# Minibinder substitutions against a Rubrivivax VapC45 protein

The target was the VapC45 PIN-like domain-containing protein from Rubrivivax.

Target sequence: MLIFVNTECLVNHADDGHGGLPGFEAVLHAWPQLRVVLADERRHWTTIERLRAPFSAPLHARILGTTPIYGALAQSRPGREDEILDWLRQADAEEADWLAVDDRSDEFHAHAHRLLPCRRFGAAEADELHARLQRRSLRREAVVRSIVPLRPAASLGA

Starting binder sequence: GSFDLMKEMFEVLVRLYASDDPEIQEAKREIREAIEEANKYPEGSGEHGKKAFKFRILVNDFLKEFGVDKSDPLFIELYRLHKELVVTFIAEA

Predicted complex (target, then binder):
């Protein structure tokens, strides 16, 4: 299960000491199967190490990287959804279930249902994220229970 | 550095699009201003990097809007400089 996050909605509250990052980390602790990919536009002018740094050290291994760096010229600029789909393709993870936490709602189209719109991550966003994760976990469990075991060798030889 | 690379890219772009078209002239002005905005900040700073990224976006949008022959030697040079600019930000950060 993957979350693509624009961390600017998490870290813009550093001056009050209670920015959205602690609430997002609590979600990561409650759902240990979650892996994170950073979708920050800042990936173009800062390192992954600097983007990871605000997160608690035990969580760093759960941050897999960033969406791809925009390096093409004279091409259509990818929107946020396109950048996510490109990451999934490059990681050979196109079948993975995923959500996005981001403020660029106009850059999501066919997958807009996966977006949690977020300028400032707070309790309401954490509650909604938990609810979405719970629903997807229940659907995943139902699919797993309906999967038929490997077919007998006779069906492969027919 | 990144400032010199942006200036080189702009010089190549001007040679690639030698035109009196007001839309092209206005787009070139916007690109020149983006270089000037980036130059207000030290190379390696986050502010410079953000402004330099805006410069790259403006160049990309310019090439799309006005069209480019990707086999043109000036475009090939522009693309080479662009790749070098991307790498330079990572090294300076």
């Amino acid at each position: 299960m993957l979350i693509f996050v624009n961390t600017e909605c998490l870290v813009n509250h550093a001056d009050d000491g209670h920015g959205g990052l602690p609430g997002f980390e609590a979600v990561l602790h409650a759902w240990p199967q979650l892996r994170v990919v950073l979708a920050d536009e800042r990936r173009h002018w800062t390192t992954i190490e600097r983007l990871r740094a605000p997160f608690s050290a035990p969580l760093h291994a759960r941050i897999l990287g960033t969406t791809p760096i925009y390096g093409a010229l004279a091409q259509s600029r990818p929107g946020r959804e396109d950048e996510i789909l490109d990451w999934l393709r490059q990681a050979d993870a196109e079948e993975a279930d995923w959500l996005a936490v981001d403020d660029r709602s106009d850059e999501f189209h066919a997958h807009a249902h996966r977006l949690l719109p977020c300028r400032r991550f707070g309790a309401a966003e954490a509650d909604e994220l938990h609810a979405r994760l719970q629903r997807r976990s229940l659907r995943r469990e139902a699919v797993v229970r309906s999967i038929v075991p490997l077919r007998p060798a006779a069906s492969l030889g027919a | 550095g990144s400032f010199d690379l942006m200036k080189e890219m702009f010089e190549v772009l001007v040679r690639l699009y030698a035109s009196d078209d007001p839309e092209i002239q206005e787009a070139k002005r916007e690109i020149r201003e983006a270089i000037e905005e980036a130059n207000k900040y030290p190379e390696g700073s986050g502010e410079h990097g953000k402004k330099a990224f805006k410069f790259r976006i403006l160049v990309n949008d310019f090439l799309k809007e006005f069209g480019v022959d990707k086999s043109d030697p000036l475009f090939i040079e522009l693309y080479r400089l662009h790749k070098e600019l991307v790498v330079t930000f990572i090294a300076e950060a």

All structures and binding outcomes here were predicted computationally, and none was measured.

## Step 1: K64D

With K64D applied to the binder, predicted binding went down. K64, on helix 3, had rested against target A74, Q75 and S76 and hydrogen-bonded to S76. The aspartate variant could not be placed reliably on the target. A short, acidic side chain probably could not cover this loop as lysine had. The starting design remained the incumbent, the best design so far.

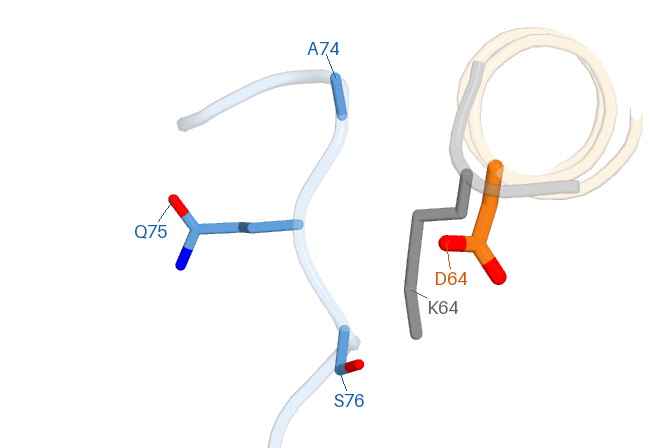
K64D beside target A74, Q75 and S76, with the old side chain in gray, the new one in orange and target residues in blue. Throughout, dashed lines are the polar contacts of just the one model drawn; the description keeps to bonds found in a majority of the models.

## Step 2: G46L

Carrying G46L, the binder was predicted to bind about as readily as before. G46, on helix 3, only grazed target W45. Leucine also reached target T46 and R50, but all its contacts were faint. Binder H82 gained packing against target G71. The added hydrophobic bulk apparently found little to grip, and it was not kept.

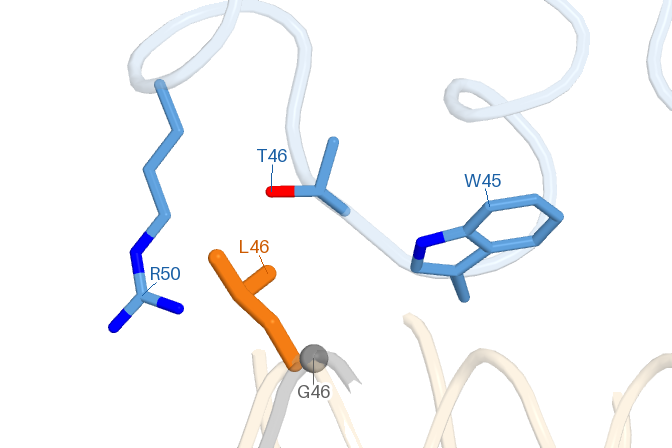
G46L with target W45, T46 and R50.

## Step 3: D61S

For D61S, the direction of modelled binding was downward. D61, on helix 3, had made only marginal contact with target R77, yet the serine variant gave no trustworthy bound model. Opposite charges attract even without close packing, so losing the acid near this arginine may have been the cost. D61 stayed.

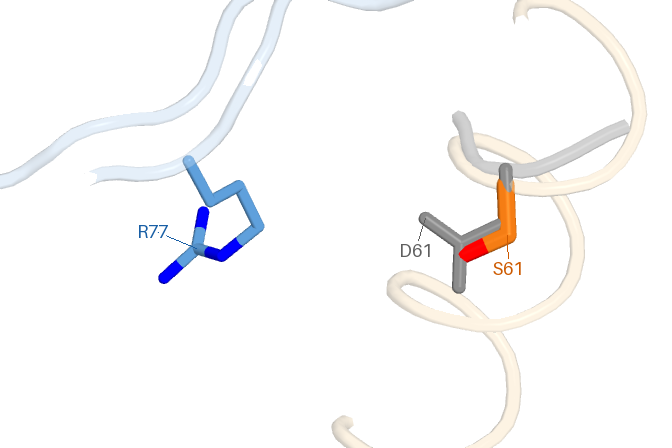
D61S with target R77.

## Step 4: Y79D

As a result of Y79D, predicted affinity increased greatly. Y79, on helix 4, had lain against target L73, whereas aspartate hydrogen-bonded to that residue's backbone. Elsewhere, binder V59 gained packing with target L73, binder H82 with target G71, and binder K70 bonded to the backbone of target A74. Trading a large ring for a small hydrogen-bond acceptor plausibly let the target loop settle closer. This variant became the incumbent.

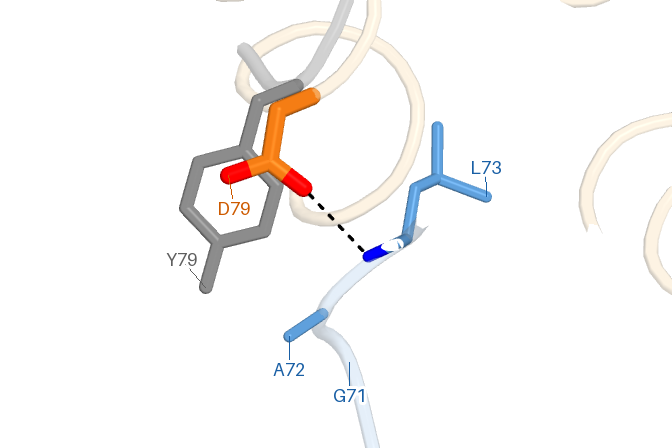
Y79D with target G71, A72 and L73.

## Step 5: V68I

The V68I variant, built from the new incumbent, was predicted to be the weaker binder. At this binder loop position, valine and isoleucine alike just brushed target A74. The contacts did not explain the loss, and valine was retained.

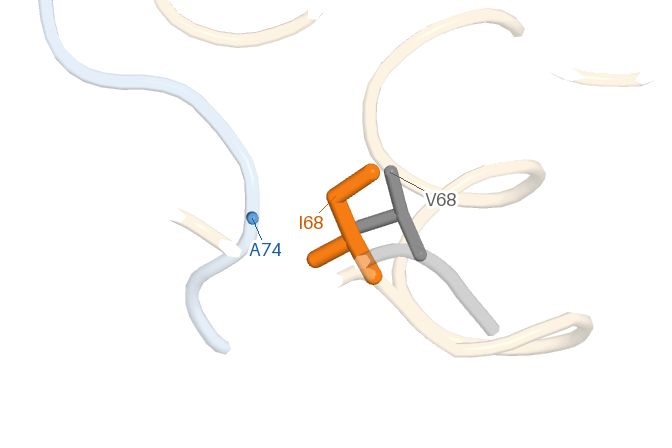
V68I with target A74.

## Step 6: K50F

Under K50F, computed target engagement was sharply reduced relative to the incumbent. Both side chains at this helix 3 position packed against target W45, so the contacts left the drop unexplained. Lysine's flexible chain may have fitted the tryptophan in a way a rigid ring could not. K50 stayed.

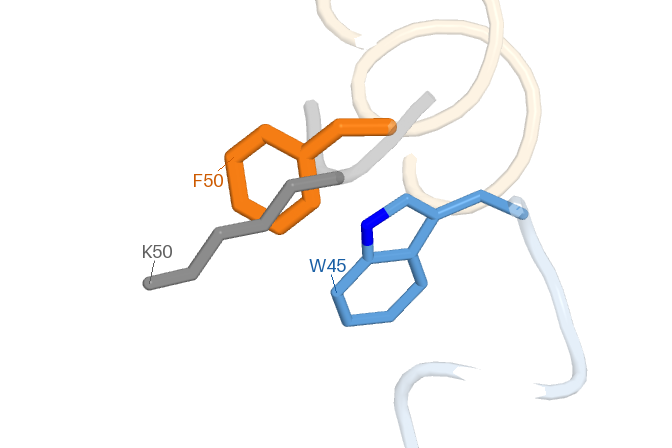
K50F with target W45.

## Step 7: G46D

When G46D was applied, predicted binding went up. Where glycine had scarcely reached target W45, aspartate formed a hydrogen bond to it, and binder I90 gained packing against target T46. Tryptophan's ring NH can donate a hydrogen bond to a carboxylate. Since leucine had made little difference here, the benefit likely came from polar pairing more than from size. G46D joined Y79D in the incumbent.

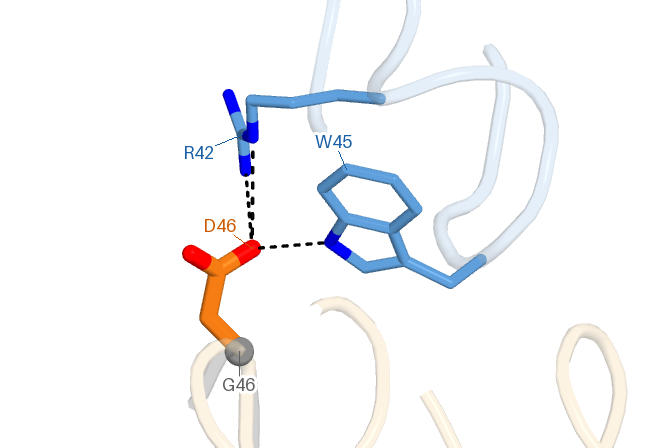
G46D with target R42 and W45.

## Step 8: H82Y

With H82Y, the binder was expected to bind less readily. H82, on helix 4, had hydrogen-bonded to the backbone of target G71 while packing against target G71 and L73. Tyrosine kept that packing and added target A72, but the bond disappeared, as did binder V59's contact with target L73. The broader ring seemingly could not repay those losses, and histidine was kept.

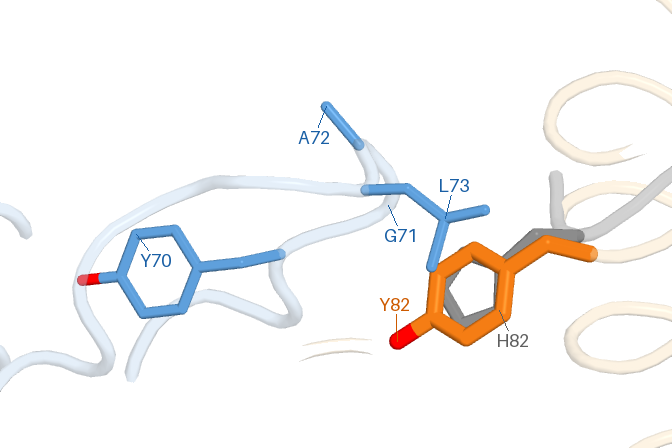
H82Y with target Y70, G71, A72 and L73.

## Step 9: N60K

N60K moved modelled binding downward. N60, on helix 3, had hydrogen-bonded to the backbone of target A74 and Q75. Lysine instead bonded to the backbone of target A72 and leaned on target L73. Binder L63 lost its packing with target A74, and binder K64 with target A74 and Q75. The longer side chain appeared to catch the loop at a different point and loosen its neighbors' hold. It was discarded.

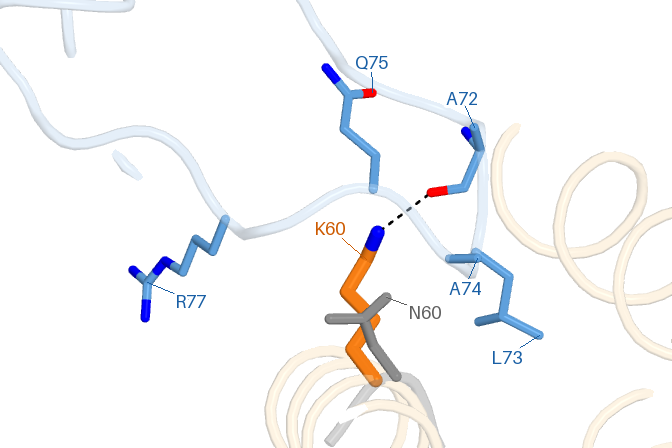
N60K with target A72, L73, A74, Q75 and R77.

## Step 10: N60S

As a result of N60S, predicted affinity decreased. Serine preserved the backbone bond to target A74 but not to Q75. Binder V59, F75 and K83 also lost packing with target L73, A74 and G71, respectively. Together with N60K, this suggested that asparagine's amide had the reach and geometry to bridge adjacent backbone groups. N60 stayed.

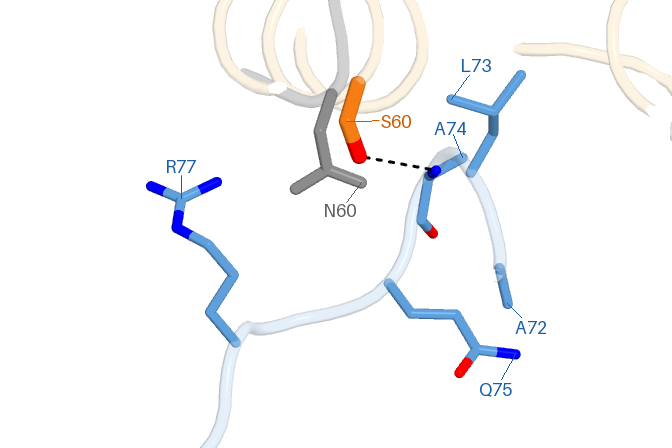
N60S with target A72, L73, A74, Q75 and R77.

## Step 11: G49Q

Built from the incumbent, the G49Q variant was by far the weaker binder in the predictions. G49, on helix 3, had hardly met target W45. Glutamine packed against it, but binder D46 lost its hydrogen bond to that tryptophan and binder I90 its packing there. Binder K83 also parted from target G71. Glycine probably left room for the tryptophan to sit among its other partners, and it was retained.

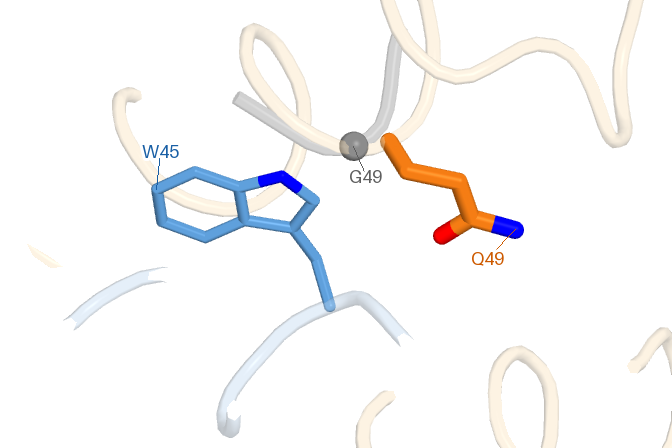
G49Q with target W45.

## Step 12: K64H

With K64H, computed target engagement was comparable to the incumbent's. Histidine still lay against target Q75 and S76, though without lysine's packing on target A74 or its hydrogen bond to S76. Set beside K64D, this implied that the bond was dispensable, and that covering the loop or avoiding negative charge mattered more. The incumbent kept lysine.

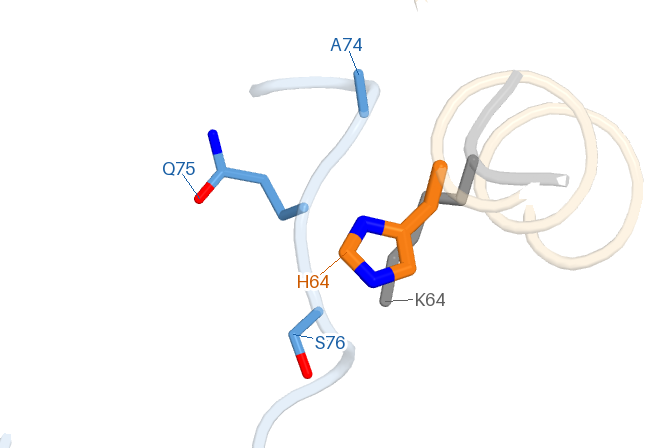
K64H with target A74, Q75 and S76.

## Step 13: I90Y

Once I90Y was applied, predicted binding went down. I90, on helix 4, had packed against target W45 and T46. Tyrosine exchanged these contacts for a hydrogen bond to the backbone of target R43 and packing with target I69. The compact hydrophobic contact was apparently worth more, and isoleucine stayed.

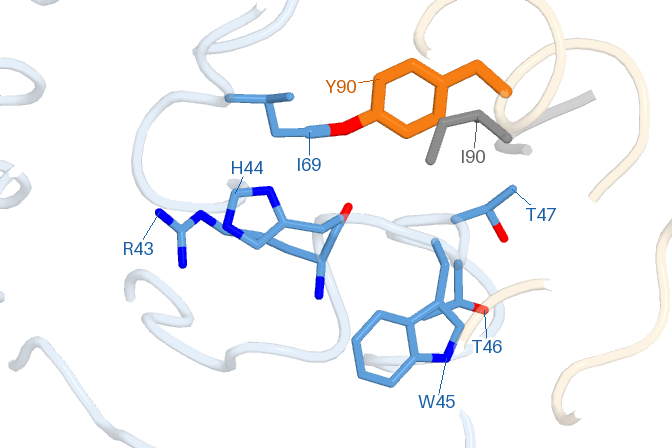
I90Y with target R43, H44, W45, T46, T47 and I69.

## Step 14: D46V

Bearing D46V, the binder was predicted to bind less readily. Valine cannot hydrogen-bond through its side chain, and it merely skimmed target W45, much as leucine had. This supported the inference that aspartate's polar group made the position useful. D46 was kept.

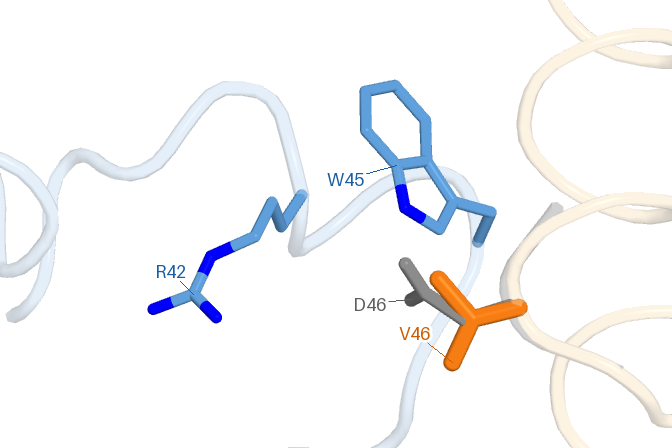
D46V with target R42 and W45.

## Step 15: F89V

For F89V, the direction of modelled binding was upward. F89, on helix 4, had made only glancing contact with target H44 and W45, whereas valine packed against W45. Neighboring binder I90 gained target H44 and T47 while giving up T46. The smaller side chain may have let this end of the helix seat more closely. The substitution was carried forward.

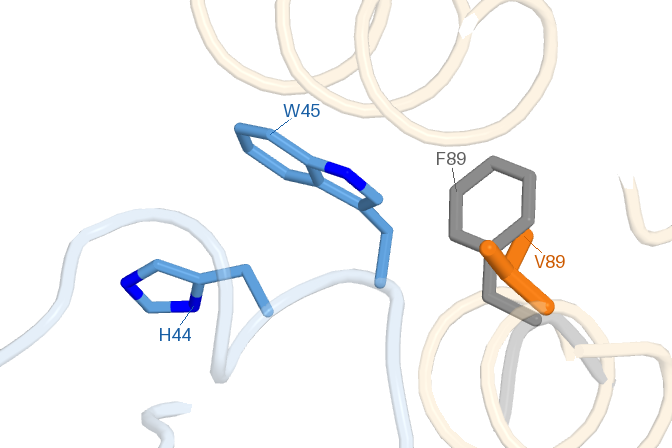
F89V with target H44 and W45.

## G46D, Y79D and F89V together

The best design overall carried these three substitutions. It ranked far above the start in predicted binding, and its interface was modelled with confidence.

Final binder sequence: GSFDLMKEMFEVLVRLYASDDPEIQEAKREIREAIEEANKYPEGSDEHGKKAFKFRILVNDFLKEFGVDKSDPLFIELDRLHKELVVTVIAEA

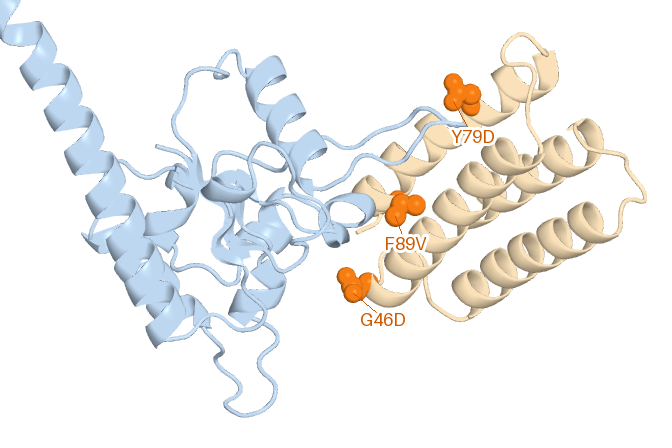
The final complex, with the target in pale blue, the binder in pale orange and side chains that differ from the start as orange spheres.

## What the target wanted from a binder

The predictions favored a binder whose helices 3 and 4 held two target patches. Along the target loop from Y70 to R77, they favored hydrogen bonds to the backbone, supplied by binder R56, N60, K70, D79 and H82. Of these, compact polar N60, D79 and H82 outranked every alternative tried. Hydrophobic binder V59, L63, F75 and L78 surrounded target L73, although none was varied. Binder D61 formed a salt bridge with target R77 in the final model, and binder position 64 tolerated lysine or histidine but not aspartate.

Around target W45, the predictions favored aspartate at binder position 46, which bonded to the tryptophan and, in the final model, formed a salt bridge with target R42. They also favored the space left by binder G49 and packing from binder K50, V89 and I90, alongside the unvaried F53.

They disfavored large aromatic rings at binder positions 50, 79, 82, 89 and 90, glutamine at 49, isoleucine at 68, and removal of the acids at 46 and 61. New contacts tended not to help when they displaced a hydrogen bond to the target's backbone or the packing around its W45.